Editing a minibinder against a Streptomyces AMP-binding protein

The target is an AMP-binding protein from Streptomyces europaeiscabiei, possibly a single domain of it. The site spans a helical face and the neighbouring strands and loops.

Target sequence: MELIPAHLLQPCFQRLAGGTGVRRGDRVLTQLPTTRELTAIFYGTSRRGAVFVPVNPSMKTYHLGKVLENPEPRLVIVANESVDRMREITSVPVDGIGSVWCEIR

Starting minibinder, 94 residues: SRYERLIARNRAEIAAARRRAAEILADPDFIDEGQLPRDLRRSQEPFIRPYDVLEEATELGDTPEVKALWNELYQLLADFMERVQERMRERLGW

Modelled complex:
Amino acid sequence: MELIPAHLLQPCFQRLAGGTGVRRGDRVLTQLPTTRELTAIFYGTSRRGAVFVPVNPSMKTYHLGKVLENPEPRLVIVANESVDRMREITSVPVDGIGSVWCEIR
Amino acid sequence: SRYERLIARNRAEIAAARRRAAEILADPDFIDEGQLPRDLRRSQEPFIRPYDVLEEATELGDTPEVKALWNELYQLLADFMERVQERMRERLGW
Repeated sequence: MELIPAHLLQPCFQRLAGGTGVRRGDRVLTQLPTTRELTAIFYGTSRRGAVFVPVNPSMKTYHLGKVLENPEPRLVIVANESVDRMREITSVPVDGIGSVWCEIR
Repeated sequence: SRYERLIARNRAEIAAARRRAAEILADPDFIDEGQLPRDLRRSQEPFIRPYDVLEEATELGDTPEVKALWNELYQLLADFMERVQERMRERLGW
């Protein structure tokens, strides 16, 4: 797969964060591998004044319920295949990394 | 030219971010359960300016130089975030 520059992905995240009500000081939690998509989320989160919370992608979803209590995030972003499982353990808005964002240029 | 000045600035900003990221990771108090939001914000600060300046350069042209700088910045940030995740696992059990 050809790499998409992170600066092309960053505007997608800013739109997503705005649509979910992420404001300054809110936490955005990710459970994603350290890829270029993650760096775009990091930058977009930083530009909105939100706190970027990078959780280890190896942590099992069962354990995440406890972890989510500490940062109390406004938005959770995970791999697309994990979205349904994450929504089962939290009422926080959950989005997958790839499906919504690739359409924005 | 404006482009050449932006490229030179981008190289300097990436170098500065690399130094600041190393300083953050060298701080033994970085990632404390009681101060986690502050610590995580501190980790974000070094990368905002390099991204902004590189975005500006990209608007003037998505050249091979600009692409190379983006790749360098991506790698720096990815390496840094892996280290932050490791520290969080060690200190918080995450």

At the start, the binder's second helix runs from the target's strand residues Val51 to Val53, past Phe42, to Tyr43 and Arg47. Its third helix covers target Leu38, Thr39 and Pro54, and its tail reaches target Met59 and Val67. Every structure and binding outcome here comes from a prediction, and none is measured.

Step 1. When threonine, serine and aspartate are introduced in place of Ile48, Asp52 and Glu55, the predicted complex is far weaker. In the starting second helix, Ile48 rests on target Ser46, while both acids hydrogen-bond to target Tyr43 and pair with target Arg47. Shorter side chains may fail to reach these partners, but the variant has no reliable placement and no single edit can be blamed. The start remains the working design.

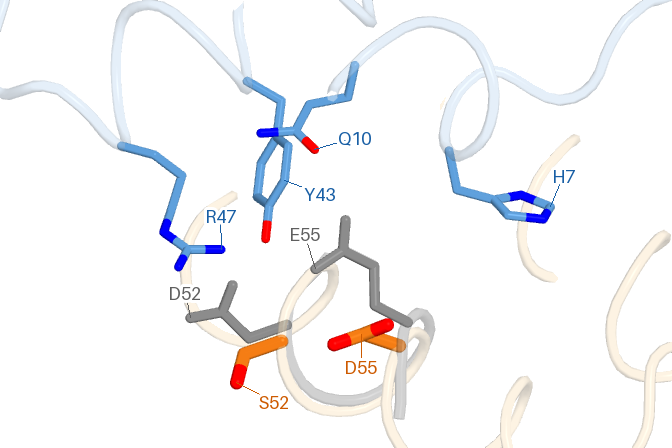
Aspartate in place of Glu55 and serine in place of Asp52, overlaid on the earlier pose, with old side chains gray, new ones orange, and target His7, Gln10, Tyr43 and Arg47 blue. The close-ups each come from a single predicted structure, whose polar contacts are dashed; only those that persist from model to model count as bonds in the text.

Step 2. Modelling suggests that, with histidine, lysine and leucine in place of Arg41, Gln44 and Phe47, the binder loses much of its affinity. In the working design, Arg41 touches target Val51 and Phe47 meets target Phe42. Between them on the second helix, Gln44 hydrogen-bonds to target Ser46 and the backbone of Ala50 and Phe52. Lysine cannot accept hydrogen bonds as an amide does, which may contribute, though the variant's pose is too uncertain to tell.

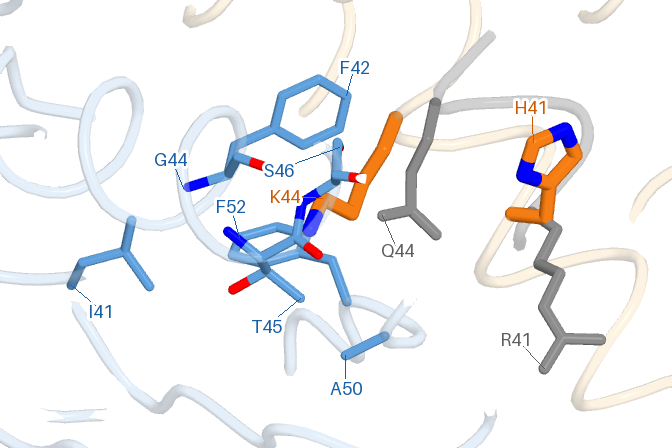
Lysine in place of Gln44 and histidine in place of Arg41, overlaid on the earlier pose near target Phe42, Ser46, Ala50 and Phe52.

Step 3. In the variant with arginine in place of Met81, predicted recognition of the target is poorer. From the third helix, methionine nestles among target Leu38, Thr39, Phe42 and Phe52. Arginine keeps only Phe52, and binder Tyr74 and Glu82 lose touch with target Arg36 and Thr34, respectively. A charged group probably sits badly in this largely nonpolar patch, and methionine stays.

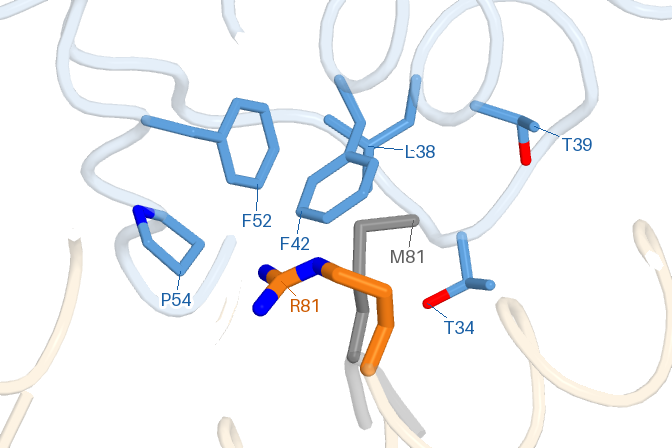
Arginine in place of Met81, among target Leu38, Thr39, Phe42 and Phe52.

Step 4. Per the model, putting methionine, tyrosine and aspartate in place of Phe47, Met88 and Gly93 probably lowers affinity sharply. The original residues lie against target Phe42, rest on target Pro54 and graze target Met59, respectively. The variant finds no dependable pose. A lost aromatic contact, crowding on the third helix and a less flexible tail are all possible causes.

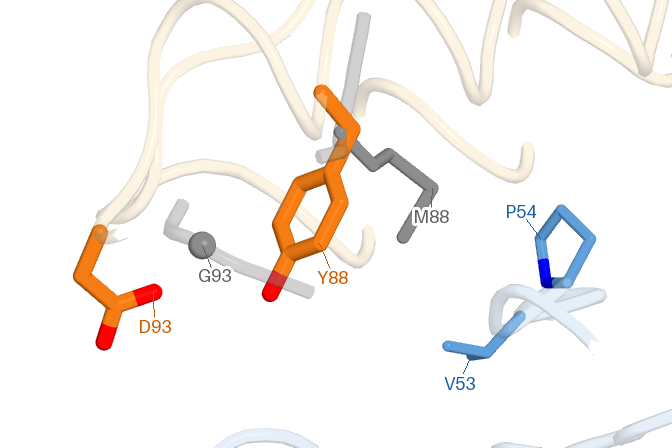
Tyrosine in place of Met88 and aspartate in place of Gly93, overlaid on the earlier pose near target Val53 and Pro54.

Step 5. The edit under evaluation is aspartate in place of Asn71, and the result is predicted to bind about as tightly as the working design. This third-helix asparagine has no steady partner, whereas aspartate forms a salt bridge with target Arg36. Binder Tyr51 also picks up contact with target His7. The charge pair may only repay the cost of displacing water, and the edit is not kept.

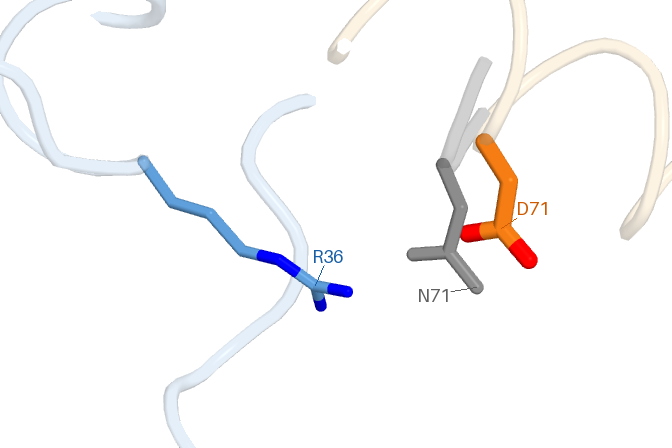
Aspartate in place of Asn71, beside target Arg36.

Step 6. The computed outcome of glutamate in place of Trp94 is a greatly destabilized complex. The terminal tryptophan lies on target Met59 and Val67, while glutamate touches target His63 instead. Binder Met81 also trades target Leu38 and Thr39 for Pro54. The large ring plausibly anchors the tail on a nonpolar patch that a carboxylate cannot use.

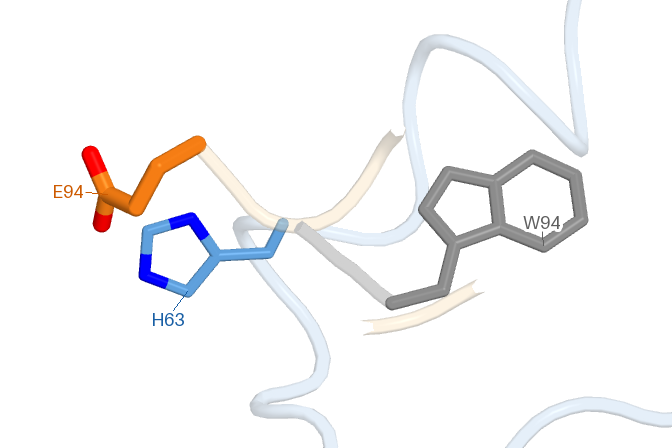
Glutamate in place of Trp94 near target His63, with the old binder overlaid on the new pose.

Step 7. When glutamine is introduced in place of both Arg41 and Glu82, with lysine in place of Gln85, the predicted complex is about as tight as before. Gln41 still touches target Val51 and adds a hydrogen bond to the Gly49 backbone. Gln82 retains the bond to target Thr34. Lys85 stays on target Pro54 and bonds to Thr34 and the Leu32 backbone, while binder Asp52 loses its bond to target Tyr43. These polar changes bring no net gain and are set aside.

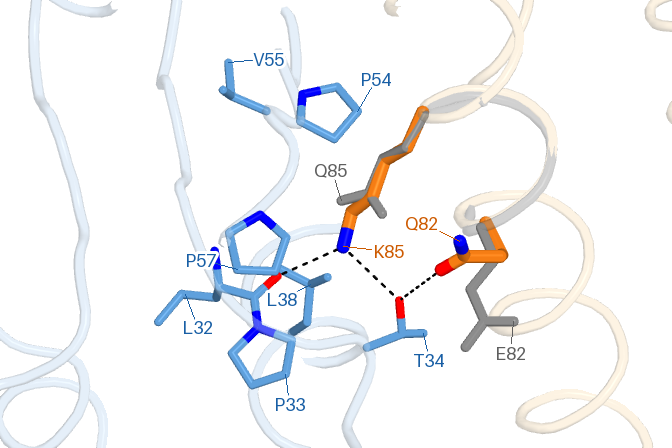
Lysine in place of Gln85 and glutamine in place of Glu82, near target Leu32, Thr34 and Pro54.

Step 8. Modelling suggests that, with tyrosine in place of Pro37, the binder gains affinity. Proline, early in the second helix, only brushes target Val51. Tyrosine reaches target Arg27, Val53 and Pro71, and binder Trp94 gains a backbone-to-backbone hydrogen bond with target Asn56. The ring probably helps by covering surface that proline leaves open. This variant becomes the working design.

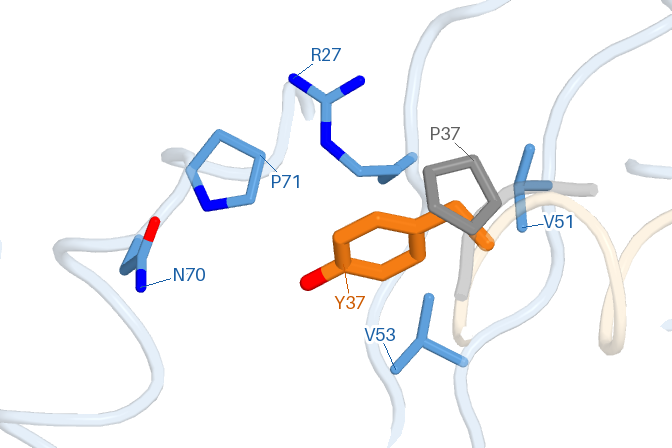
Tyrosine in place of Pro37, with target Arg27, Val51, Val53 and Pro71.

Step 9. With asparagine in place of Gln44, modelled recognition of the target is poorer. The shorter amide still touches target Phe42 and bonds to Ser46, but loses the backbone bonds to target Ala50 and Phe52. Binder Leu40 and Arg41 also come away from target Val51. Since the functional group is unchanged, reach is the likely issue, and glutamine stays.

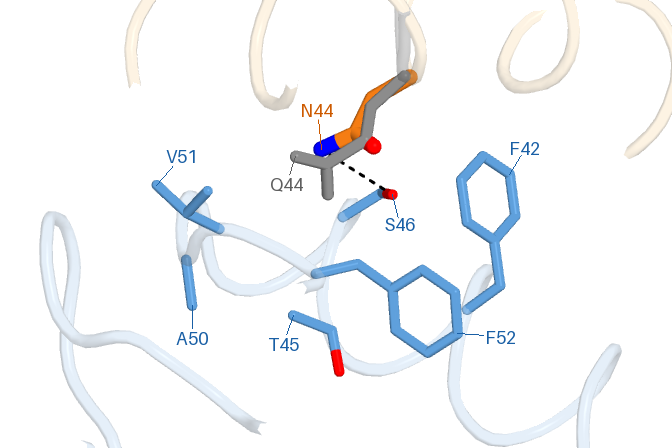
Asparagine in place of Gln44, with target Phe42, Ser46, Ala50 and Phe52.

Step 10. Per the model, aspartate in place of Asn71, now alongside Tyr37, probably does little to affinity. In this working design the asparagine already hydrogen-bonds to target Arg36. Aspartate turns that into a salt bridge, while binder Glu82 loses contact with target Thr34. The exchange appears roughly even and is not carried forward.

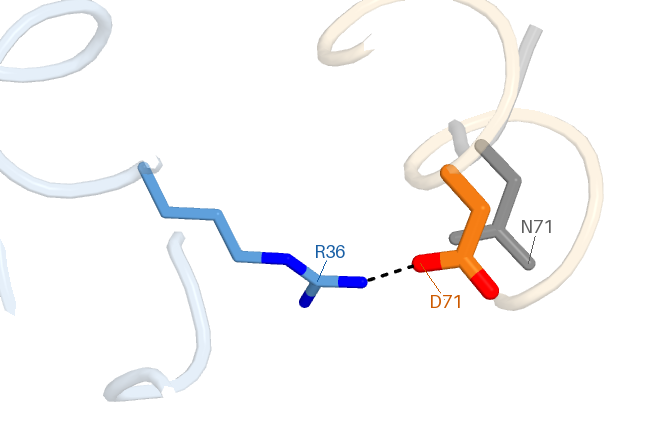
Aspartate in place of Asn71, with target Arg36.

Step 11. Next under evaluation is methionine in place of Trp70, and the variant is expected to bind about as tightly as the working design. Tryptophan leans from the third helix onto target His7, and methionine settles on target Pro5 instead. One modest contact seems to substitute for another, and the working design is unchanged.

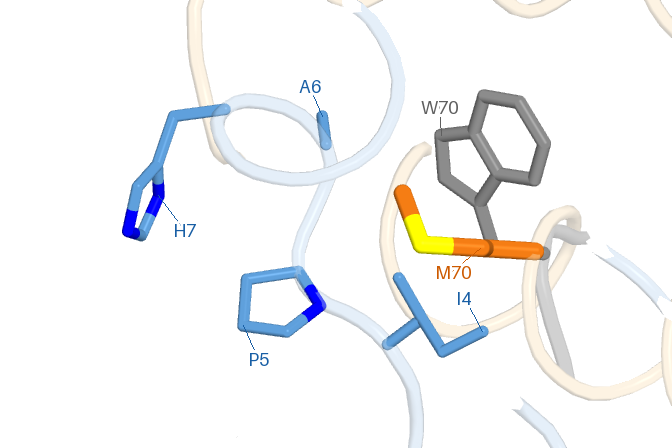
Methionine in place of Trp70, near target Ile4, Pro5, Ala6 and His7.

Step 12. The computed outcome of phenylalanine in place of Leu40 is a severely destabilized complex. Leucine fits against the target strand at Val51 and Val53, and with phenylalanine the binder cannot be placed with confidence. Both are hydrophobic, so the likely problem is a larger, rigid ring between the second helix and that strand.

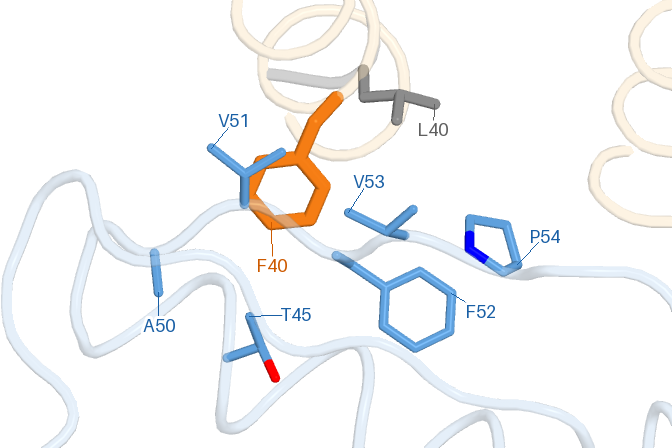
Phenylalanine in place of Leu40, overlaid on the earlier pose near target Val51, Phe52, Val53 and Pro54.

Step 13. When isoleucine, leucine and tyrosine are introduced in place of Gln44, Tyr51 and Asn71, the predicted complex is far weaker. Ile44 touches target Ser46 and Gly49 but makes none of glutamine's hydrogen bonds. Leu51 stays on target Tyr43 without tyrosine's bond to the target Ala6 backbone, and Tyr71 leaves target Arg36 for Pro5. Losing Gln44 is a plausible cause given step 9, but its share is not isolated.

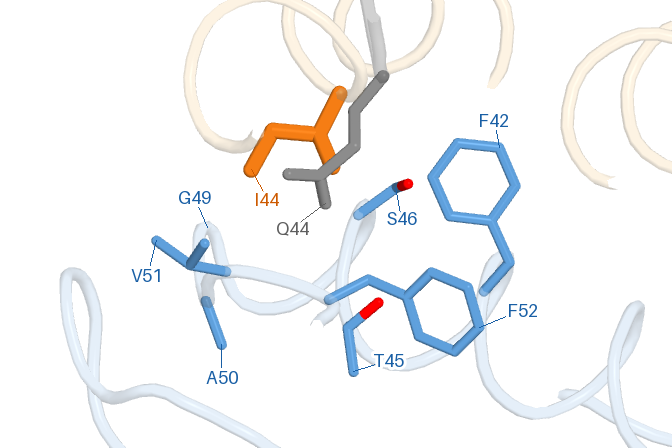
Isoleucine in place of Gln44, with target Phe42, Ser46, Gly49 and Phe52.

Step 14. Modelling suggests that, with glutamine, proline and aspartate in place of Arg20, Arg38 and Asn71, the binder gains affinity. Binder positions 20, in the first helix, and 38, early in the second, have no steady target contact before or after. Asp71 pairs with target Arg36 and binder Glu82 leaves target Thr34, just as in the neutral step 10, so the contacts do not explain the gain. Removing positive charge might ease the approach to a site bearing several arginines, or proline might steady the start of the helix. All three edits enter the working design.

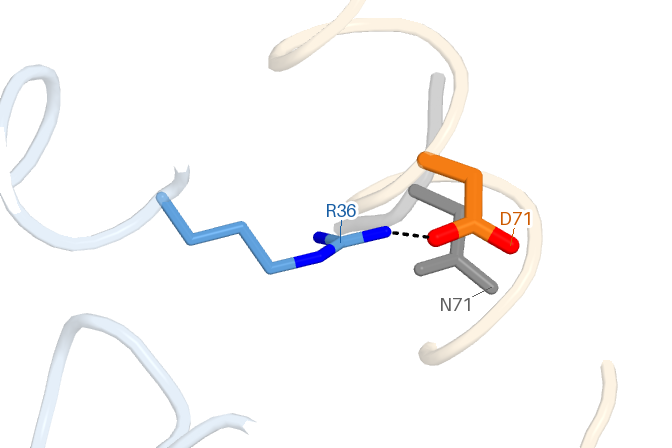
Aspartate in place of Asn71, next to target Arg36.

Step 15. In the variant with aspartate, valine and threonine in place of Glu4, Ala57 and Val66, predicted recognition is essentially intact. These positions, one on each binder helix, make no lasting contact with the target in either form, which probably explains the indifference. The edits are not kept.

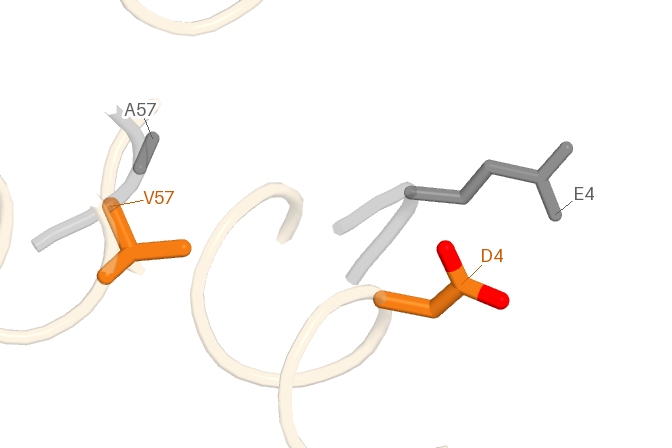
Aspartate in place of Glu4 and valine in place of Ala57, with no target residue close enough to draw.

Step 16. Per the model, putting alanine, histidine and tyrosine in place of Leu40, Tyr51 and Trp94 probably lowers affinity a great deal. In the working design, Leu40 lies on target Val53 and Pro54, Tyr51 on target Tyr43, and Trp94 on target Val55, Met59 and Val67. Each replacement is smaller, so lost packing is a reasonable guess, but there is no trustworthy pose to check it against.

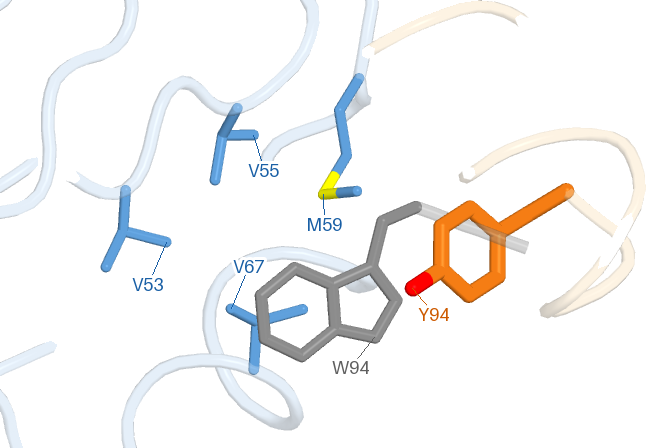
Tyrosine in place of Trp94, overlaid on the earlier pose near target Val53, Val55, Met59 and Val67.

Step 17. Aspartate in place of Glu4 is evaluated alone, and the variant is predicted to bind about as tightly as the working design. This first-helix position keeps its charge and stays clear of the target. Binder Glu82 regains a contact with target Thr34 to no evident benefit, and Glu4 stays.

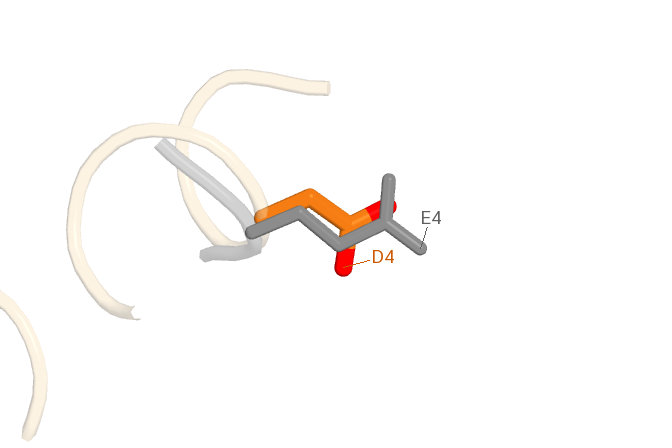
Aspartate in place of Glu4, with no target residue within drawing distance.

Step 18. The computed outcome of asparagine in place of Thr58 is a complex of about the same stability. Threonine, late in the second helix, rests against target His7, which asparagine only skims. As in step 11, contact with this histidine seems to count for little, and the edit is left out.

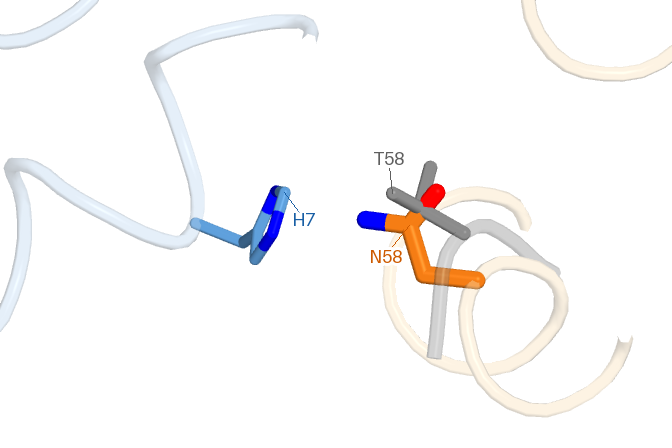
Asparagine in place of Thr58, beside target His7.

The best design overall is the one from step 14, with glutamine in place of Arg20, tyrosine in place of Pro37, proline in place of Arg38 and aspartate in place of Asn71. It is predicted to bind better than the start, and its interface is modelled with confidence.

Final sequence: SRYERLIARNRAEIAAARRQAAEILADPDFIDEGQLYPDLRRSQEPFIRPYDVLEEATELGDTPEVKALWDELYQLLADFMERVQERMRERLGW

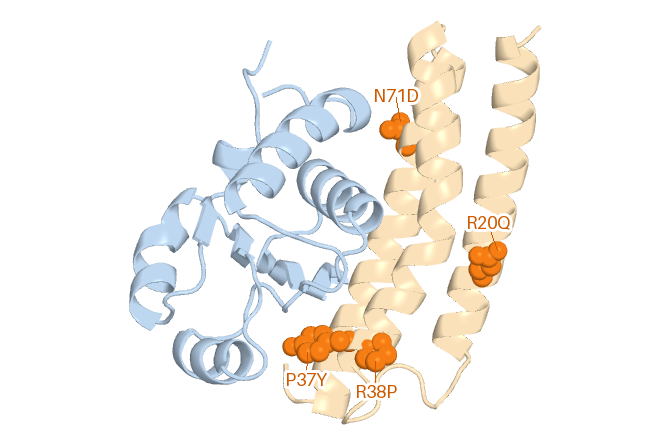
The whole final complex, with the target pale blue, the binder pale orange and the side chains that differ from the start as orange spheres.

Along the target's strand, the predictions favor a binder with tyrosine at 37, leucine at 40 and glutamine at 44, whose amide is long enough to reach the target backbone. On the nonpolar patches they favor methionine at binder position 81 and tryptophan at 94. They also support keeping binder Phe47, Ile48, Tyr51, Met88 and the acids at 52 and 55, although these are changed only in groups. Gln20, Pro38 and Asp71 are favored as a set, with no gain from Asp71 alone.

The predictions tolerate the polar swaps tried at binder positions 41, 58, 82 and 85, and methionine at 70. They argue against arginine at 81, glutamate at 94, a bulky ring at 40 and a shortened amide at 44, and against assuming that an added salt bridge or hydrogen bond improves a design.